Target: DinB-like domain-containing protein from Planctomycetia, whose sequence is MNARDAIKISIDCGALVALSYLEDLTDAEMLHRPAPGANHINWQVGHLIWSDHHHLEMGAPKFLKPLPEGFTSIYNAETASVDDPAKLLTKAELLAAREVQQQATIEALYQQSDADLGRETGIFWAPTVAALFSMAGSHWLMHSGQWVIVRRQLGRPPLF
Starting minibinder, 63 residues: GSGFKNAEDVQQFLLYMFQRFEEQQEEYLELVENGKITPDEFDELYEQQFFAFLESFSELLKA

Folding the sequences together gives this model.
């Protein structure tokens, strides 16, 4: 199969798994830390949204859509310790922002030629533009794997 | 093209990656709770596993 369709399946799979694991969680439950100093899901989702935006900027900047106002100030390495819900976005606000970045990424993906996707980035973890686009699926799946344990600690049944 | 034959090949690779991340999260959290590693050491180990899967996925996308 071609790389665009393979990447699209990755994006759809990441979205399906991530949204399924978030569906029944409250805003308060998204602030649960599975161990002292471990990230909570709210911050991880903010980080994922920021990452999708950043990877699209690197791979196809003309398709970039804005993050919500002040987003980078709310979600960055220095804010991982924030527990106060008044300083964070709600689950609903995060999911809306996620959808904007995902749609921008899919639009950009299907405008890429095979030559565009083969372009080298100089980034060891994403050596080609194709690898940057694939992050929109695999990065969400990586963090979704961490959420299985959080859901168990909160008494939720396994989904898969 | 790519190194993937069809949609099922992509889905199976991603499901394997997800299952590995779940298993690794459970193991490392136990080590954190027992004081064997720090939360920062946990994040580093988890990221190393992710970068290994990214490398494999990237090679299959080149085909």
């Amino acid at each position: 199969m071609n790389a665009r369709d393979a990447i699209k399946i990755s994006i759809d799979c990441g979205a399906l798994v991530a949204l399924s694991y978030l569906e029944d969680l409250t805003d308060a439950e998204m602030l649960h830390r599975p161990a002292p100093g471990a990230n909570h899901i709210n911050w991880q989702v903010g980080h994922l949204i920021w990452s999708d935006h950043h990877h699209l900027e690197m791979g196809a900047p003309k398709f970039l859509k804005p993050l919500p106002e002040g987003f980078t100030s709310i979600y960055n390495a220095e804010t991982a310790s924030v527990d106060d819900p008044a300083k964070l976005l709600t689950k609903a606000e995060l999911l809306a922002a996620r959808e904007v970045q995902q749609q921008a990424t899919i639009e950009a993906l299907y405008q890429q030629s095979d030559a565009d996707l083969g372009r080298e980035t100089g980034i060891f973890w994403a050596p080609t533009v194709a690898a940057l686009f694939s992050m929109a699926g695999s990065h969400w799946l990586m963090h979704s794997g961490q959420w299985v344990i959080v859901r168990r600690q909160l008494g939720r049944p396994p989904l898969f | 093209g790519s190194g993937f034959k069809n949609a099922e090949d992509v889905q199976q690779f991603l499901l394997y990656m997800f299952q590995r991340f779940e298993e690794q999260q459970e193991e490392y959290l136990e080590l954190v709770e027992n004081g064997k590693i720090t939360p920062d050491e946990f994040d580093e180990l988890y990221e190393q596993q992710f970068f290994a899967f990214l490398e494999s996925f990237s090679e299959l996308l080149k085909a």

The structures and the binding changes described here are a computational model's predictions; none of them was measured.

### Trial 1: Pro39Tyr + Phe57His

Q: Do Pro39Tyr + Phe57His, both in the binder's second helix, raise predicted binding?

A: They don't; the model predicts a large loss. In the template, the starting design, Pro39 packs against target Gly37, and Phe57 against target Ser10 and Ser134. The variant has no reliably predicted placement, so its new contacts can't be read. Swapping a nonpolar ring for the more polar His57 may hurt, but the two substitutions came together and the blame can't be divided. The template stays as it was.

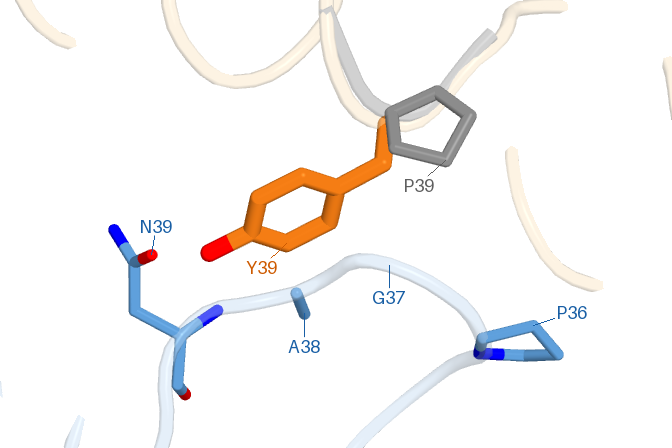
Pro39Tyr, with the variant laid onto the earlier design's pose: old side chain gray, new one orange, and target residues Pro36, Gly37, Ala38 and Asn39 blue. These views use one predicted model apiece and draw its polar contacts as dashes; the discussion ignores those that don't recur across predictions.

### Trial 2: Glu33His

Q: How would you characterise the predicted effect of Glu33His, in the first helix, on binding to the target?

A: Neutral: predicted binding is essentially unaltered. Glu33 makes only marginal contact with target Pro34 and Gln153, and His33 makes no lasting contact at all, so little is lost at this position. Elsewhere, binder Glu22 loses its salt bridge with target Arg152 and Gln25 its hydrogen bond to Gln146, while Phe4 gains packing on Ala6. The contacts don't show why those losses cost nothing. The template is kept.

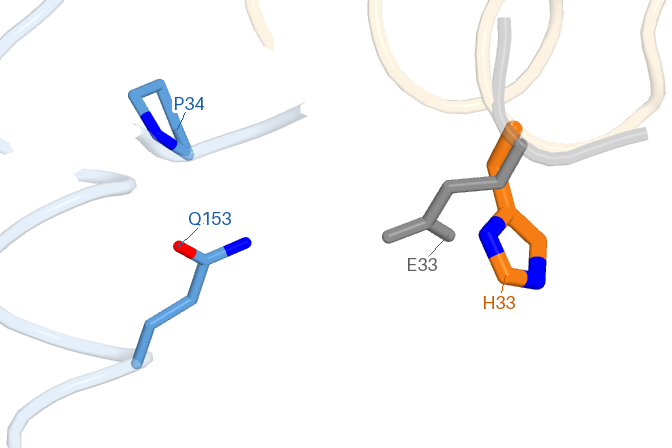
Glu33His, with target residues Pro34 and Gln153.

### Trial 3: Phe4His

Q: Should Phe4His, in the loop at the binder's start, be considered a gain-of-binding variant?

A: No, it is predicted to lose binding, and by a wide margin. Phe4 pairs backbone to backbone with target Met1 and packs its ring on that residue. His4 keeps neither contact, and neighbouring Ser2 loses its own hydrogen bonds to Met1. Binder Leu14 gains packing on Ile9, which doesn't make up for it. Histidine is also a ring, but a more polar one, and probably a poorer match for Met1's nonpolar side chain. Phe4 stays in the template.

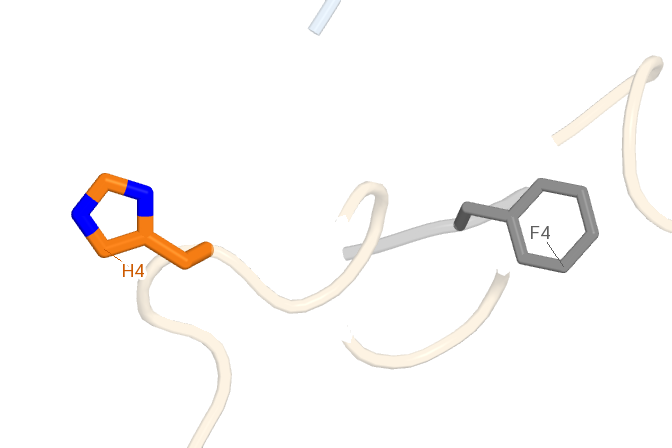
Phe4His, with the old binder laid onto the new pose; no target residue is close enough to be drawn.

### Trial 4: Leu14Met + Leu15Met

Q: Do Leu14Met + Leu15Met, neighbours in the first helix, disrupt the binder's association with the target?

A: No, association is predicted to be promoted, and this variant becomes the template. Met14 keeps Leu14's packing on target Ser10, Cys13 and Leu141. Leu15 has no steady contact, whereas Met15 reaches Val17 and Phe160, perhaps because methionine is longer. Val10 also gains packing on Ser10, while Glu22 loses its salt bridge with Arg152 and Leu29 its packing on Pro34. As a pair, the substitutions leave open which one matters.

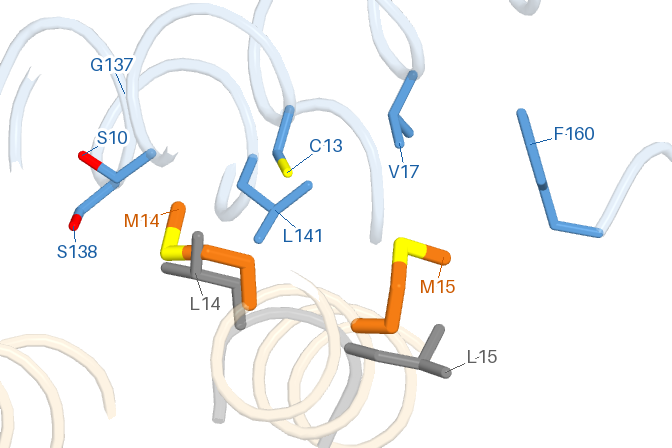
Leu14Met + Leu15Met, with target residues Ser10, Cys13, Val17, Gly137, Ser138, Leu141 and Phe160.

### Trial 5: Phe4Ile

Q: Does Phe4Ile, back in the opening loop, raise predicted binding?

A: It doesn't; it lowers it greatly. In the current template Phe4 still holds its backbone hydrogen bond with target Met1. Ile4 only grazes that residue, Ser2 again loses its hydrogen bonds there, and Ala7 no longer packs on Ile9. Isoleucine is nonpolar but has no ring, so a nonpolar character alone seems not to be enough here. Phe4 is retained.

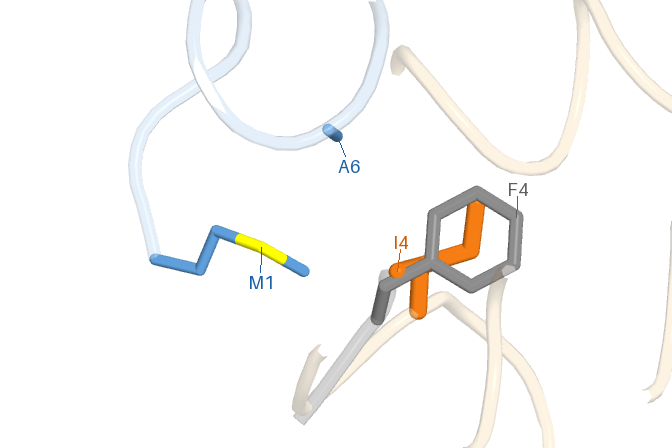
Phe4Ile, with target residues Met1 and Ala6.

### Trial 6: Asp43Asn

Q: How would you characterise the predicted effect of Asp43Asn, in the second helix, on binding?

A: Favourable: predicted binding improves, and Asn43 enters the template. Asp43 has no steady contact with the target. The Asn43 side chain hydrogen-bonds to the backbone of target Gly37 and Asn39 and packs on Ala38 and Asn39. A neutral amide probably suits this stretch of backbone better than a charged carboxylate. Nearby, Pro39 packs on Pro36 and Gly37, and Leu29 on Pro34. In exchange, Gln25 loses its hydrogen bond to Gln146, and Tyr46 its hydrogen bond to the backbone of Met142.

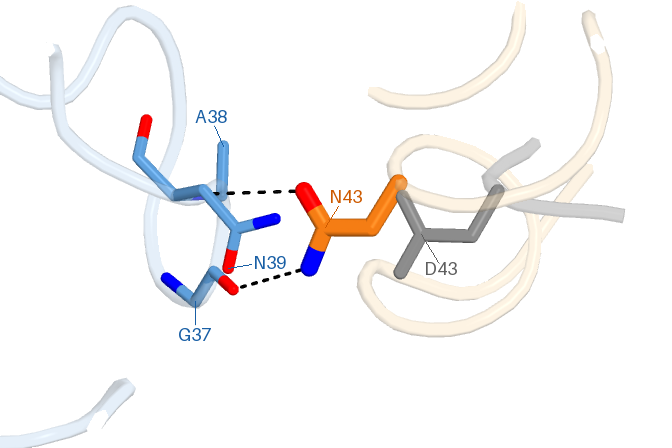
Asp43Asn, with the old binder laid onto the new pose and target residues Gly37, Ala38 and Asn39.

### Trial 7: Leu54Met

Q: Should Leu54Met, in the second helix, be considered a gain-of-binding variant?

A: No, predicted binding is neutral. Leu54 packs on target Met135, and Met54 does the same. The one difference is that binder Ser58 now touches Pro127. Both side chains are nonpolar and similar in size, which probably explains the lack of change. Leu54 stays.

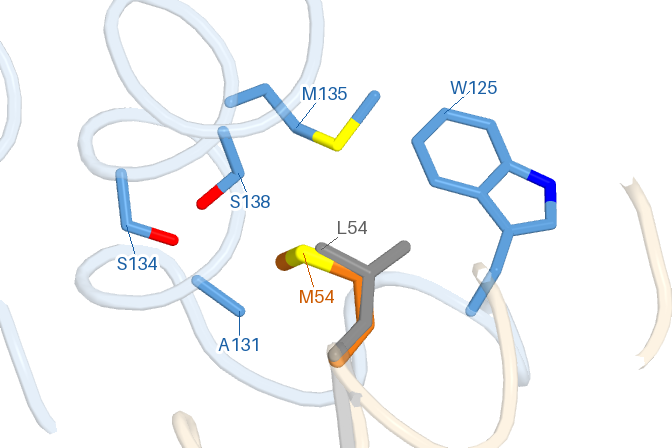
Leu54Met, with target residues Trp125, Ala131, Ser134, Met135 and Ser138.

### Trial 8: Phe4Leu + Leu29Glu

Q: Do Phe4Leu, in the opening loop, + Leu29Glu, in the first helix, disrupt the binder's association with the target?

A: Yes, association is predicted to be severely disrupted. Leu4 scarcely meets target Met1, and both its own backbone hydrogen bond and those of Ser2 disappear. Glu29 gives up packing on Pro34 but keeps Ile149 and gains a salt bridge with Arg152, so a new charge pair doesn't rescue the variant. Position 4 is a likely culprit, since other substitutions there also weakened predicted binding, but Leu29Glu isn't tested alone. Neither is carried forward.

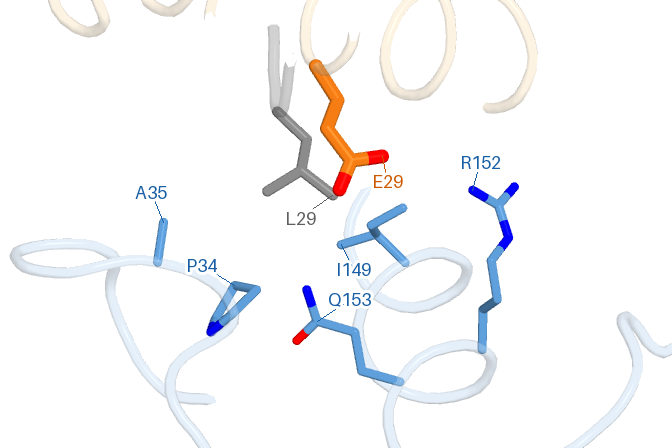
Leu29Glu, with target residues Pro34, Ala35, Ile149, Arg152 and Gln153.

### Trial 9: Met14Leu

Q: Does Met14Leu, which restores the original residue in the first helix, raise predicted binding?

A: It doesn't; predicted binding is flat. Met14 packs on target Ser10, Cys13, Gly137 and Leu141, and Leu14 keeps all but Gly137. Around it, Met15 gains Cys13 and Glu22 a hydrogen bond to Tyr21, while Val10 loses Ser10. Either nonpolar side chain appears to fill this site, so Met14 shows no clear advantage of its own in this context. The template keeps Met14.

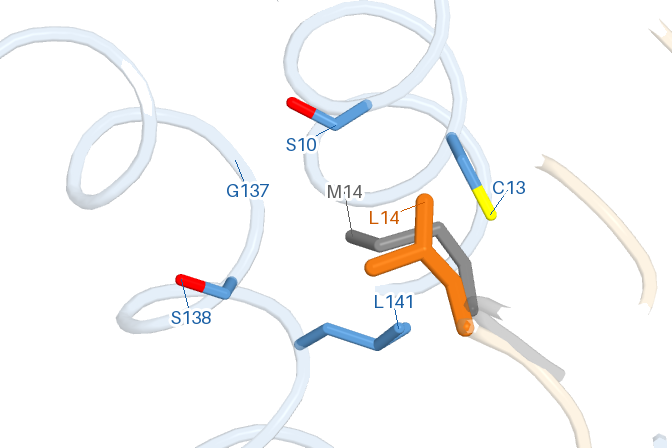
Met14Leu, with target residues Ser10, Cys13, Gly137, Ser138 and Leu141.

### Trial 10: Leu61Ile

Q: How would you characterise the predicted effect of Leu61Ile, near the end of the second helix?

A: Neutral: predicted binding is unaltered. Leu61 packs on target Ile7 and Ala130, and so does Ile61. The two side chains are equally nonpolar and the same size, differing only in where they branch, which probably matters little here. Leu61 is kept.

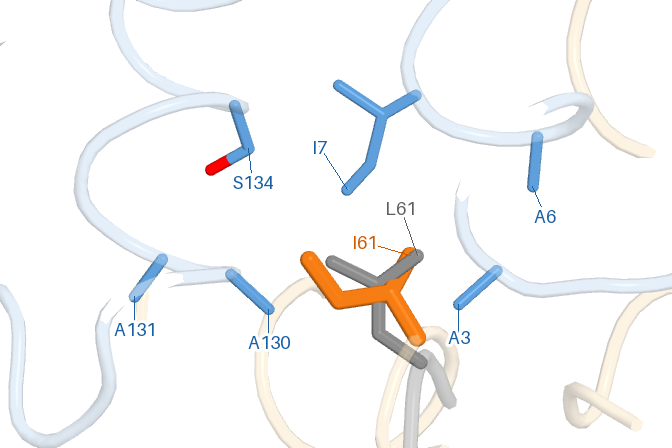
Leu61Ile, with target residues Ala3, Ala6, Ile7, Ala130, Ala131 and Ser134.

### Trial 11: Phe18Leu

Q: Should Phe18Leu, in the first helix, be considered a gain-of-binding variant?

A: Yes, it is predicted to gain binding, and Leu18 joins the template. Phe18 packs on target Val17, Tyr21, Leu141, Ser144, Gly145 and Val148. Leu18 keeps only Val17 and Leu141, adding Phe160. Meanwhile, binder Glu22 gains a hydrogen bond to Tyr21 and packing on Gly145, and Phe21 gains Leu141. The smaller side chain may leave room for these neighbours, so fewer contacts at one position need not mean a weaker interface.

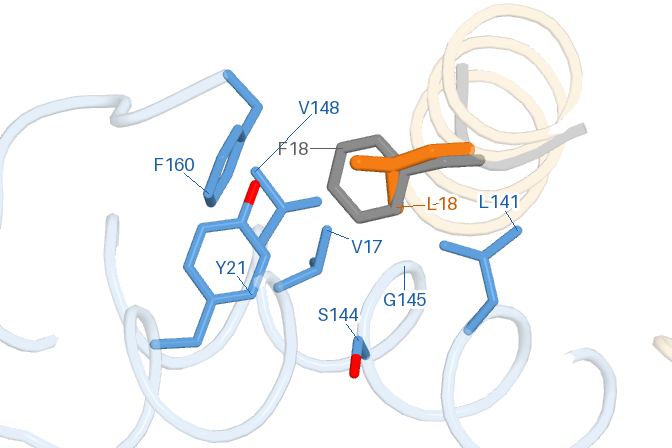
Phe18Leu, with target residues Val17, Tyr21, Leu141, Ser144, Gly145, Val148 and Phe160.

### Trial 12: Asn6Thr

Q: Does Asn6Thr, in the opening loop, disrupt the binder's association with the target?

A: No, association is predicted to be unaffected. Asn6 sits at the fringe of target Met1, and Thr6 does no more. With so slight a contact before and after, exchanging one small polar side chain for another probably has little to act on. Asn6 remains.

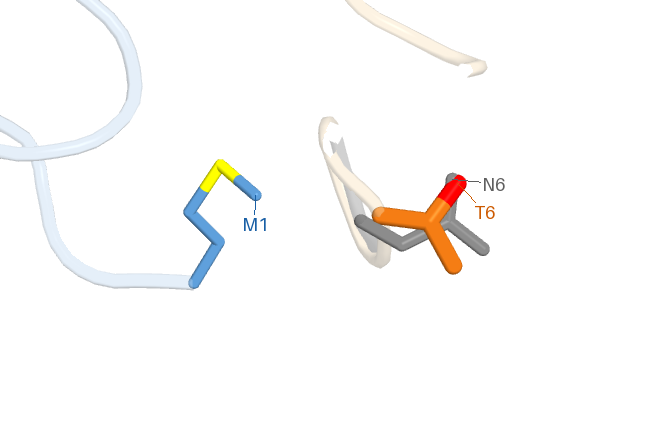
Asn6Thr, with target residue Met1.

### Trial 13: Tyr46Leu

Q: Does Tyr46Leu, in the second helix, raise predicted binding?

A: It doesn't; it lowers it. Tyr46 packs on target Met142, whereas Leu46 packs on Gln146 instead. Contacts farther away go too: Leu29 leaves Pro34, and Pro39 leaves Pro36 and Gly37. Leucine lacks tyrosine's broad aromatic ring, which may be what Met142 favors. The template keeps Tyr46.

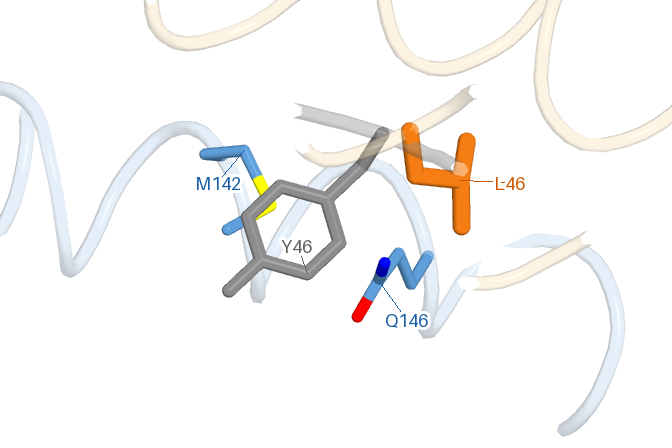
Tyr46Leu, with target residues Met142 and Gln146.

### Trial 14: Ser56Glu

Q: How would you characterise the predicted effect of Ser56Glu, in the second helix?

A: Neutral: predicted binding is unaltered. Neither Ser56 nor Glu56 has a steady contact with the target, so the added negative charge probably has no close partner to help or offend. Ser56 stays in place.

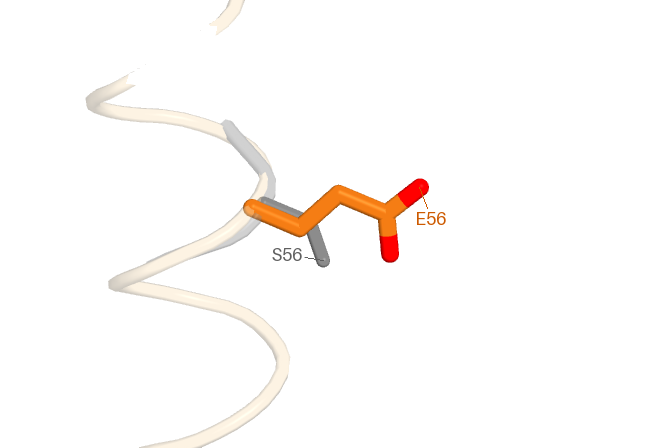
Ser56Glu; no target residue is close enough to be drawn.

### Trial 15: Met15Arg

Q: Should Met15Arg, in the first helix, be considered a gain-of-binding variant?

A: No, predicted binding is neutral. Met15 packs on target Val17, and Arg15 has no steady contact. Elsewhere Leu61 gains Ala130 and Phe53 loses Ser138. Losing the Val17 contact at no clear cost suggests that it contributes little in this template. Met15 is kept.

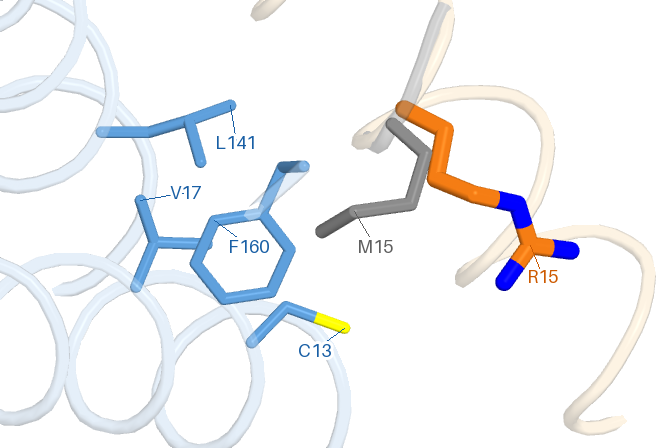
Met15Arg, with target residues Cys13, Val17, Leu141 and Phe160.

### Trial 16: Gln11Glu

Q: Does Gln11Glu, in the first helix, disrupt the binder's association with the target?

A: No, association is predicted to be unaffected. Gln11 packs on target Cys13, and Glu11 does too. The side chains are nearly the same size, and the added charge finds no new partner, which fits the flat result. Gln11 remains.

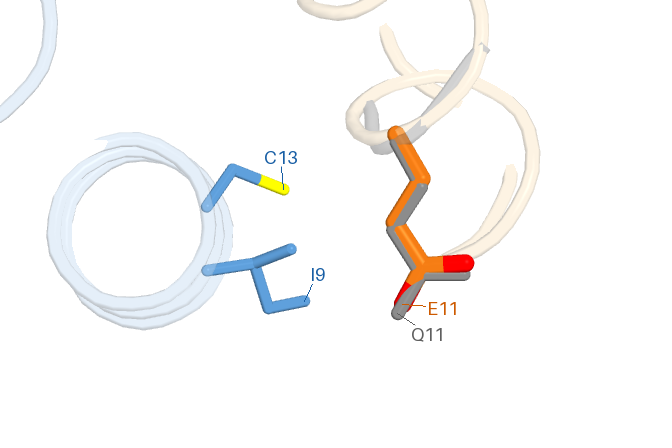
Gln11Glu, with target residues Ile9 and Cys13.

### The final design and what this target wants

The best design overall is the template from Trial 11, carrying Leu14Met + Leu15Met, Asp43Asn and Phe18Leu. It is predicted to bind far better than the starting design. Its sequence: GSGFKNAEDVQQFMMYMLQRFEEQQEEYLELVENGKITPDEFNELYEQQFFAFLESFSELLKA

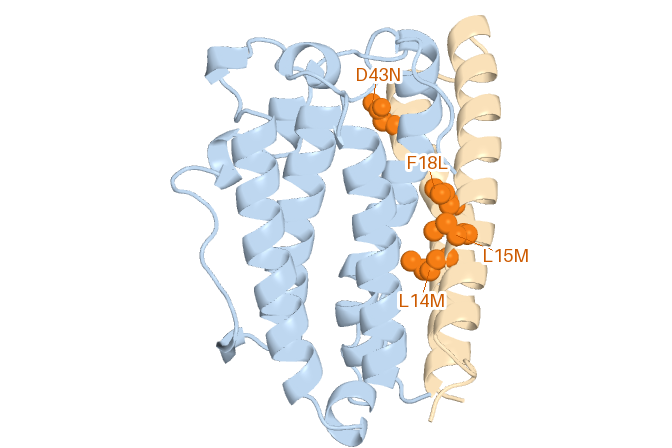
The whole final complex, with the target pale blue, the binder pale orange, and the side chains that differ from the start shown as orange spheres.

The predictions favor a phenylalanine at position 4, beside target Met1: histidine and isoleucine each cost much, and leucine failed in a pair. They favor an aromatic Tyr46 against Met142, and a neutral, polar Asn43 reaching the backbone of Gly37 and Asn39.

Along the first helix, the target's surface around Ser10, Cys13, Val17 and Leu141 favors nonpolar side chains. Position 14 accepts leucine or methionine, and at position 18 leucine is preferred to the bulkier phenylalanine. Position 15 is lenient, even toward arginine. Positions 54 and 61 in the second helix want nonpolar side chains, though which one matters little among those tried.

The predictions advise against disturbing the Met1 contacts, and against expecting a new salt bridge to make up for their loss. Pro39 and Phe57 are best changed with caution, since their joint replacement fared badly and neither was tested alone. Positions 6, 11, 33 and 56 tolerated the single substitutions tried, so they offer freedom but, so far, no predicted gain.